The target was a bacterial PadR family transcriptional regulator.

Target sequence: MGADREAPEVRLPLTPEVFHILLALADGERHGYSIMQEIVAQTDGKLRIGPTTLYRSIKRMLEDGLIEEMEERPDPALDDERRRYYRLTELGLQVARAEVQRLAQAVEVARQKPLLGDAVLKPMFGGA

Starting minibinder sequence: SEDDFYFDDNFEDLEELIPVLKFMKKNFSSPLAKKKLEKLAERLKKLGKLEYAAVVEKFIAENF

This is the structural model for those sequences.
């Protein structure tokens, strides 16, 4: 399974970890701690990944060409130690977009089913 | 807020441990990384993963 030359749909579905890392990087580059913080913020605390899961996901995403390493630099909000930053590649952006479309289609189908009517006050699709 | 994240202990094997510890040190501030590694070592001991805990403690001693 070639990484860089395949259509983005062949990588779907994404794991929750990979998808949320892509989302965390969608508005700019981040180092690993910042990625973890953003995932908690963007999921309202419902998804928490630790350093082990983050390491595995980033390693695989780098190998698959979904993200790339930036030059190390400090984060002035933390300390003067240099940290490795990551950003989306063009492929990573395309894969993220394809997953969003896949999920949007699933939500559309769910709206046509009694699923939401049966789950009184249990938001599967979250608040907003 | 920076103390809220969870340090997962679901290592595949002992060979994965050191790269994860190095990744942690490189991607987090040193005081936070040290604190989280100390808690990881305590948790590993409570889980009976003594060989893993010993590796973490050695890493802390050598890098912090």
């Amino acid at each position: 399974m070639g990484a860089d030359r395949e259509a983005p749909e062949v990588r779907l579905p994404l794991t929750p970890e990979v998808f949320h890392i892509l989302l965390a990087l969608a508005d700019g580059e981040r180092h690993g701690y910042s990625i973890m913080q953003e995932i908690v913020a963007q999921t309202d605390g419902k998804l928490r990944i630790g350093p082990t899961t983050l390491y595995r996901s980033i390693k695989r995403m780098l190998e698959d060409g979904l993200i790339e390493e930036m030059e190390e630099r400090p984060d002035p909000a933390l300390d003067d130690e240099r940290r490795r930053y990551y950003r989306l590649t063009e492929l990573g952006l395309q894969v993220a977009r394809a997953e969003v479309q896949r999920l949007a289609q699933a939500v559309e189908v769910a709206r046509q089913k009694p699923l939401l009517g049966d789950a009184v006050l249990k938001p599967m699709f979250g608040g907003a | 807020s920076e103390d809220d994240f969870y340090f997962d202990d679901n290592f595949e094997d002992l060979e994965e441990l050191i790269p994860v510890l190095k990744f942690m040190k490189k991607n987090f501030s040193s005081p936070l990384a040290k604190k989280k590694l100390e808690k990881l070592a305590e948790r590993l001991k409570k889980l009976g993963k003594l060989e893993y805990a010993a590796v973490v403690e050695k890493f802390i001693a050598e890098n912090f």

All structures and outcomes described here were computed predictions, not measurements, and may not reflect real binding.

## Candidate 1

We began with three binder mutations: Asp8Pro, Glu16Arg and Asn27Met. Loop residue Asp8 had hydrogen-bonded to the target's Gly50, Thr52 and Thr53, while in the first helix, Glu16 had formed a salt bridge with target Arg56 and Asn27 had bonded to the target's backbone at Gly32 and Tyr33.

The predicted grip loosened greatly, and the starting design remained the parent, the best design so far. No reliable pose emerged. Losing hydrogen bonds and setting arginine against arginine could both have hurt, but the effects could not be separated.

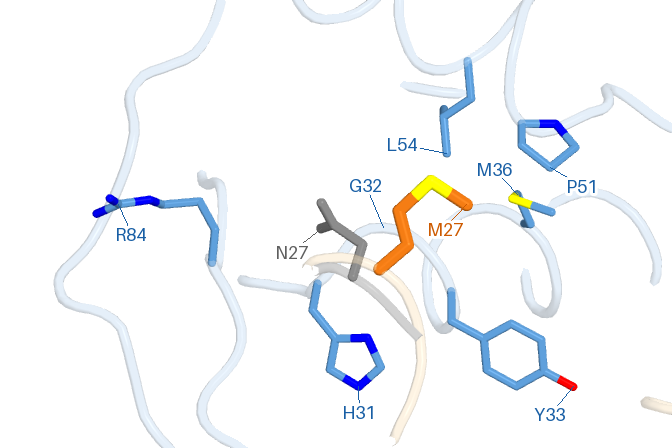
Asn27Met near target Gly32 and Tyr33, with the old side chain gray, the new one orange and target residues blue. Dashes in these pictures mark polar contacts in a single prediction; the text goes by what most predictions agree on, which may be fewer bonds.

## Candidate 2

Glu12Leu replaced a loop residue that had made a salt bridge with target Arg56. The binder bearing it was predicted to perform like the parent, which we kept. Leucine only grazed target Thr52 and Arg56, so this salt bridge seemed dispensable, perhaps because binder Glu16 also paired with that arginine.

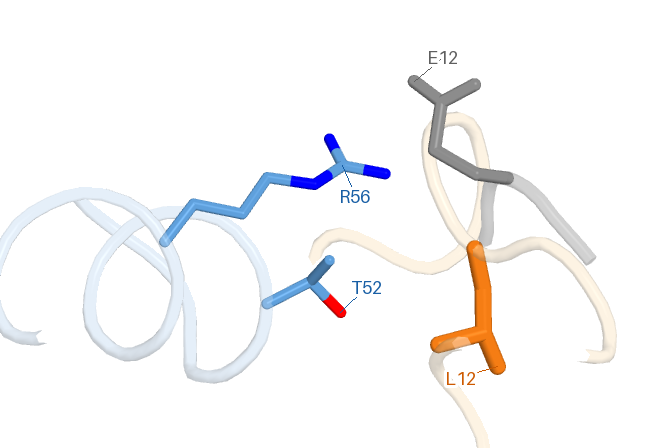
Glu12Leu beside target Thr52 and Arg56, with the old binder laid onto the new pose.

## Candidate 3

Next came Glu2Asp, Ile18Val and Leu32Val. Only Leu32, in the second helix, had made steady contact, resting against target Tyr33. When these entered the parent, predicted binding held steady, and they were not kept. The shorter valine lost that contact, suggesting it contributed little.

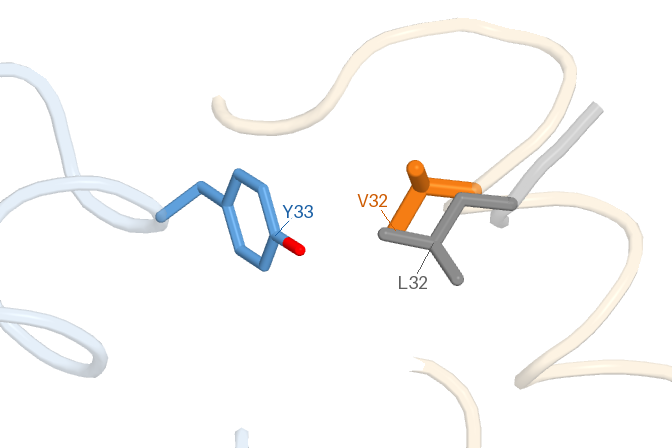
Leu32Val near target Tyr33.

## Candidate 4

This candidate combined Pro19Met, Phe23Ile and Ser29His. In the first helix, Pro19 had touched target Tyr55, and Phe23 had nestled against target Leu54, Tyr55 and Ile58. Loop residue Ser29 had skimmed target Asp79 and Arg83.

The computed verdict was a much worse binder. It could not be placed with confidence, so disrupted hydrophobic packing was only a plausible explanation.

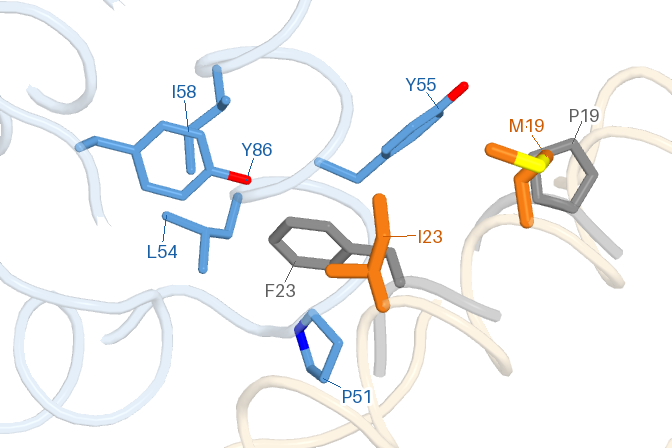
Phe23Ile and Pro19Met near target Leu54, Tyr55 and Ile58.

## Candidate 5

Phe23Leu changed only the ring lying against target Leu54, Tyr55 and Ile58. The outcome was a predicted loss of binding. Again there was no trustworthy pose, but since leucine is also hydrophobic, the ring's size and flat shape probably mattered.

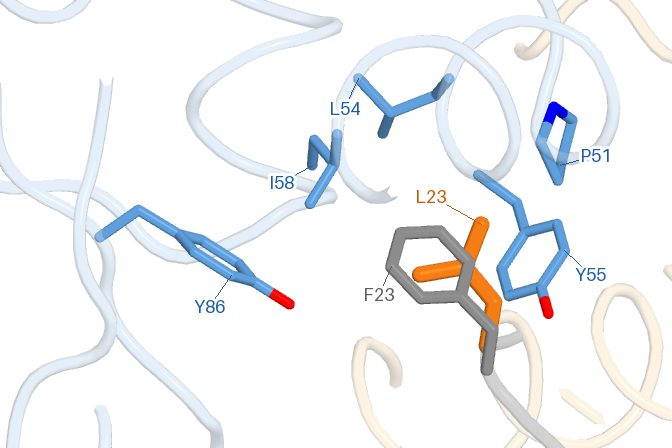
Phe23Leu laid onto the earlier design's pose, near target Leu54, Tyr55 and Ile58.

## Candidate 6

What if we introduced Asn27Gln, lengthening the residue that met the target's backbone at Gly32 and Tyr33? What we saw was steady predicted binding, and the parent stayed. Glutamine gave up the backbone bond with Tyr33 but still bonded to Gly32, which apparently sufficed here.

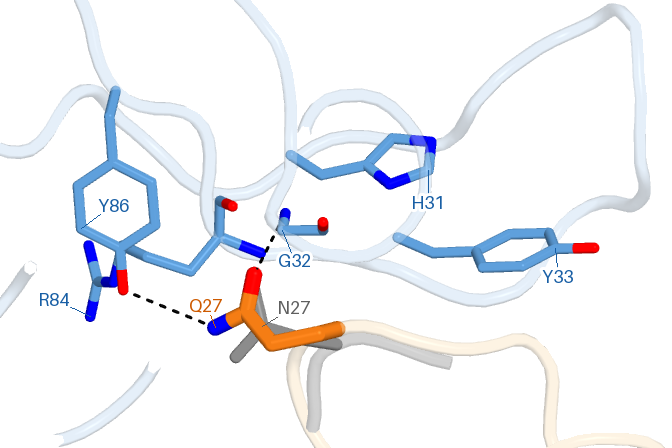
Asn27Gln beside target Gly32 and Tyr33.

## Candidate 7

The binder was altered by Tyr6Glu, at a loop position that had brushed target Ile49, Gly50 and Pro51. Its predicted grip tightened, and it became the parent.

Glutamate made only glancing contact with Gly50 and Pro51, while binder Lys26 gained a backbone hydrogen bond with target Arg84. That bond had also appeared in candidate 2 without benefit, so the contacts did not readily explain the gain.

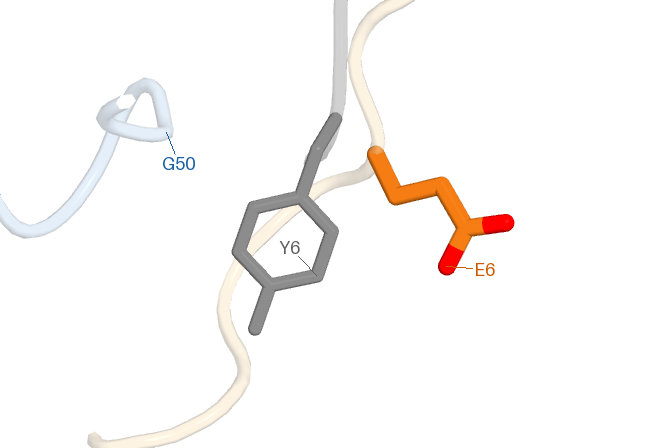
Tyr6Glu near target Gly50.

## Candidate 8

Asn27Gln returned on this parent, where asparagine touched and hydrogen-bonded to target Gly32. The binder bearing it underperformed the parent in the prediction.

Glutamine bonded to target Gly32, Tyr33 and Arg83, but binder Lys26 lost its packing against target Glu72 and its bond with Arg84, and binder Phe5 shifted from target Pro51 toward Gln37 and Val40. The extra local bonds may have cost a better fit elsewhere.

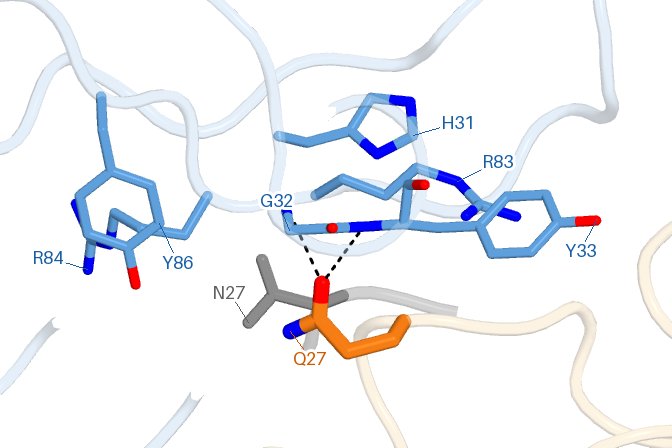
Asn27Gln among target Gly32, Tyr33, Arg83 and Arg84.

## Candidate 9

Ile18Val, Pro19Ala and Pro31Arg came together. Ile18 had lacked steady contact, Pro19 had leaned on target Tyr55, and Pro31, in the second helix, had just reached target Glu81. When they were introduced, modelled binding improved, and all three were carried forward.

Ala19 still met Tyr55, Val18 and Arg31 had no lasting contact, and the backbone of binder Phe28 gained a bond to target Arg83. Replacing prolines may have steadied the helices, though no single mutation could take the credit.

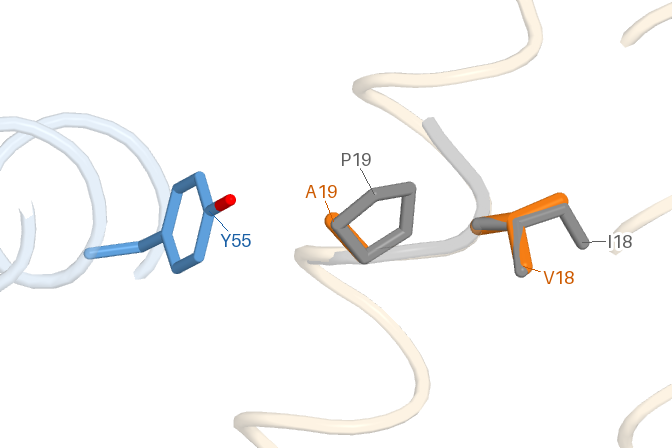
Pro19Ala and Ile18Val with target Tyr55.

## Candidate 10

Asn27Gln was tried on the updated parent, whose asparagine bonded to the target's backbone at Gly32 and Tyr33. The prediction marked it as a probably neutral change, and it was not kept. Glutamine held Gly32 and bonded to target Tyr86, but lost the Tyr33 bond, in what looked like an even trade.

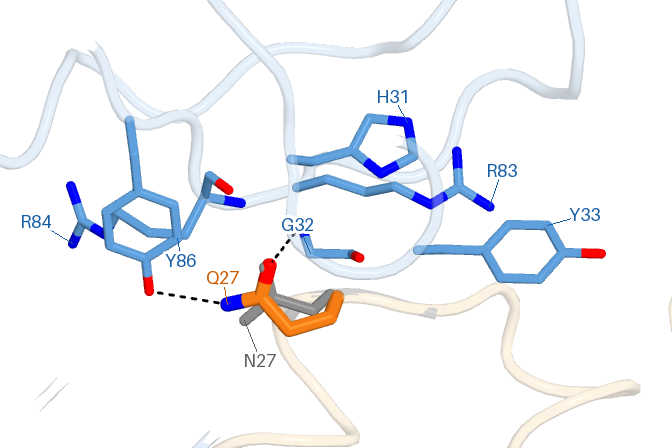
Asn27Gln near target Gly32, Tyr33 and Tyr86.

## Candidate 11

Phe23Ile, now alone, replaced the ring spanning target Leu54, Tyr55 and Ile58. The outcome was a large loss of predicted binding. Isoleucine retained only Tyr55, and binder Asn27 and Phe28 lost backbone bonds to the target. The shorter, branched side chain apparently could not cover this hydrophobic patch.

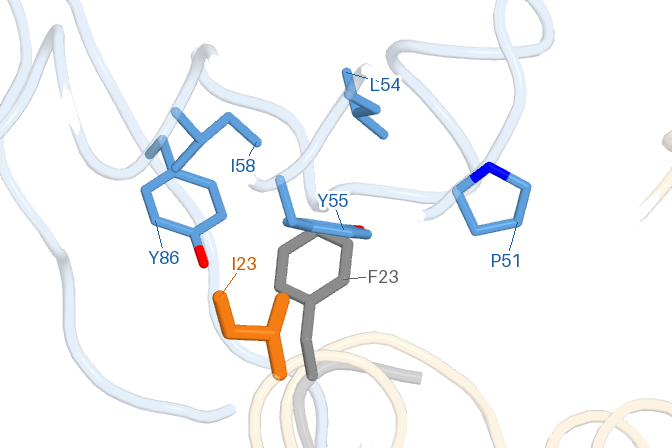
Phe23Ile beside target Leu54, Tyr55 and Ile58.

## Candidate 12

What if we introduced Asp3Phe in the opening loop and Glu51Asp in the third helix, where neither old residue had steadily touched the target? We saw tighter predicted binding, and this became the parent.

Phe3 lay against target Tyr33, Met36, Gln37 and Val40, and its backbone bonded to Tyr33. Asp51 made no steady contact, and binder Lys26 lost its salt bridge with target Glu72. Covering more nonpolar surface was the likeliest benefit, although neither mutation was tested alone.

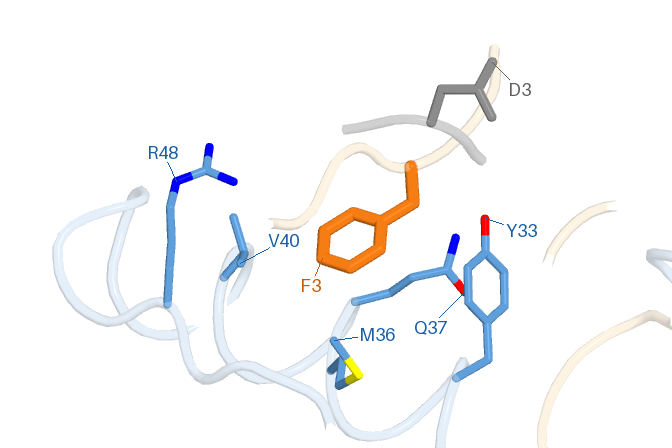
Asp3Phe near target Tyr33, Met36, Gln37 and Val40, with the old binder laid onto the new pose.

## Candidate 13

The binder's loops were altered by Asp4Glu, Phe7Tyr and Phe28Leu. On the target, Asp4 had grazed Arg48, Phe7 had rested on Pro51, and Phe28 had covered Tyr33 and Met36. The expected grip loosened sharply.

Glu4 made a backbone bond to Arg48 and Tyr7 stayed on Pro51, but Leu28 lost Met36, and binder Asp8 lost hydrogen bonds to target Thr52. Either loss might have contributed.

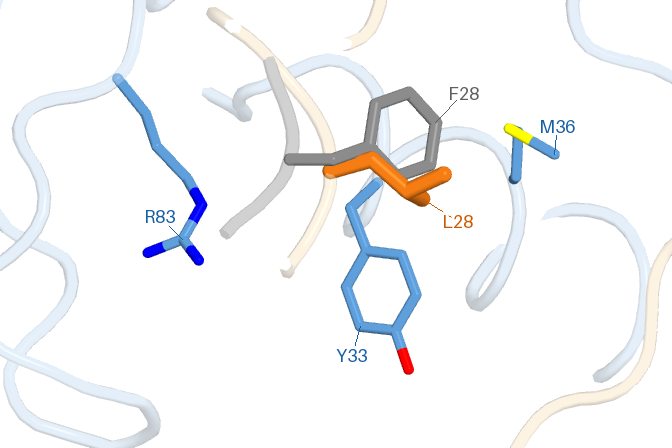
Phe28Leu near target Tyr33, Met36 and Arg83.

## Candidate 14

Phe28Tyr added a hydroxyl to the ring on target Tyr33 and Met36. The binder bearing it fell far short of the parent in predicted binding. Tyrosine kept both partners, so the contacts did not explain the drop. One possibility was the cost of burying a polar group in a snug site.

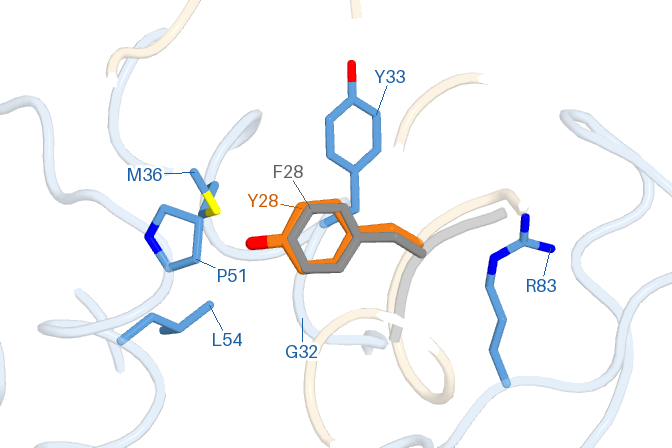
Phe28Tyr among target Tyr33, Met36, Pro51 and Leu54.

## Candidate 15

Asn27Phe replaced an amide that in this parent hydrogen-bonded to target Gly32 and Tyr86. When it was introduced, computed binding declined steeply. The ring pressed against target Gly32, Tyr33 and Leu54 but could make neither bond, and binder Asp8 lost part of its hold on target Gly50 and Thr52. Bulk seemed a poor substitute for a compact polar group.

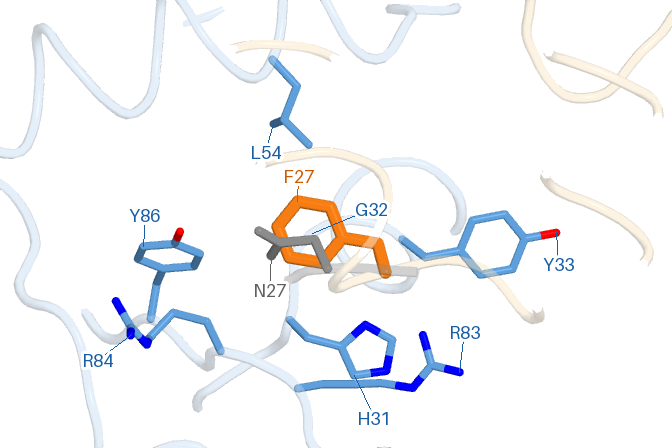
Asn27Phe near target Gly32, Tyr33, Leu54 and Tyr86.

## Candidate 16

Phe23Tyr put a hydroxyl on the ring facing target Leu54, Tyr55 and Ile58. The prediction read as a far worse binder. Tyrosine kept Leu54 and Tyr55 but lost Ile58, as isoleucine had, suggesting that this patch suited a full ring with a nonpolar tip.

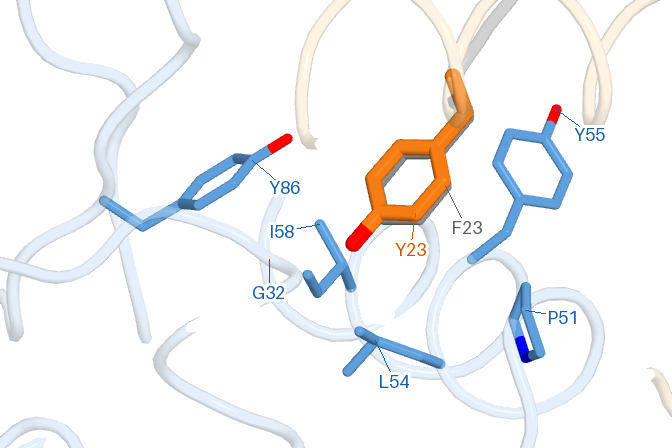
Phe23Tyr beside target Leu54, Tyr55 and Ile58.

## Candidate 17

Lys36Tyr changed a second-helix residue with no steady target contact. The outcome was a predicted gain in binding, and the mutation was kept.

Tyr36 settled against target Pro51. Binder Asp4 gained packing and a hydrogen bond with target Tyr33, and binder Glu6 reached target Arg48, while binder Phe3 let go of target Tyr33, Met36 and Gln37. Aromatic rings pack well on proline, which may have helped, as may the rearranged loop contacts.

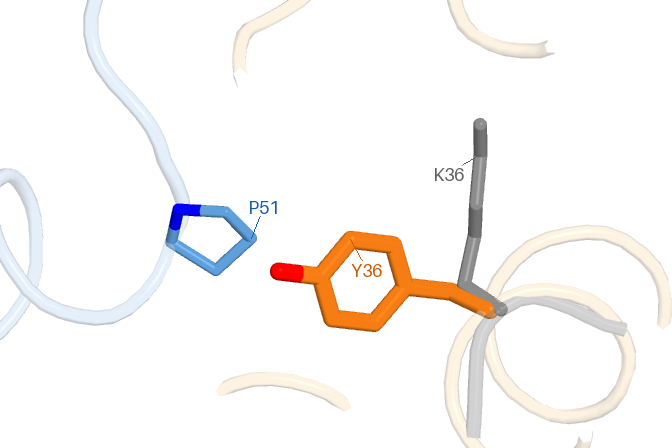
Lys36Tyr beside target Pro51.

## What the predictions favored

Candidate 17 was the best design overall, predicted to be far better than the start. It carried Asp3Phe, Tyr6Glu, Ile18Val, Pro19Ala, Pro31Arg, Lys36Tyr and Glu51Asp.

Final sequence: SEFDFEFDDNFEDLEELVAVLKFMKKNFSSRLAKKYLEKLAERLKKLGKLDYAAVVEKFIAENF

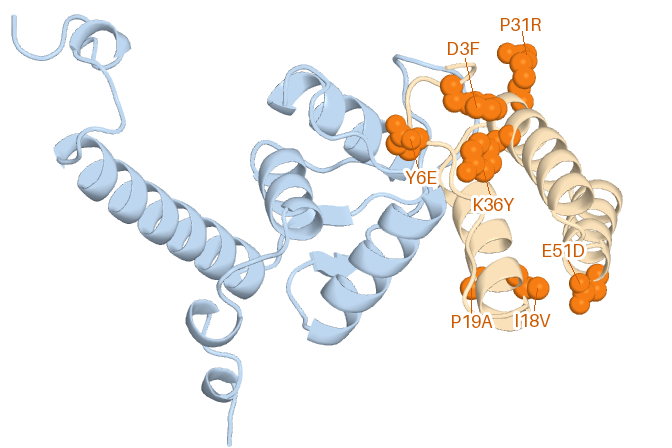
The final complex, with the target pale blue, the binder pale orange and side chains that differ from the start as orange spheres.

The predictions favored phenylalanine at binder position 23, against target Leu54, Tyr55 and Ile58, and at position 28, against target Tyr33 and Met36. Position 27 did best with a small amide bonding to target Gly32, since glutamine was neutral at best. Glutamate at position 6 helped, as did tyrosine at position 36, beside target Pro51.

Binder Asp8 supplied hydrogen bonds to target Thr52 and Thr53, binder Glu16 paired with target Arg56, and the binder's Phe5, Phe11, Val20 and Met24 added nonpolar packing, though none was tested alone. Positions 12 and 32 appeared more forgiving.

The changes to avoid, by these predictions, were smaller aliphatic side chains at position 23 and possibly 28, a hydroxyl on either ring, and a bulky hydrophobic residue at 27. The favored designs left that core intact and changed the positions around it.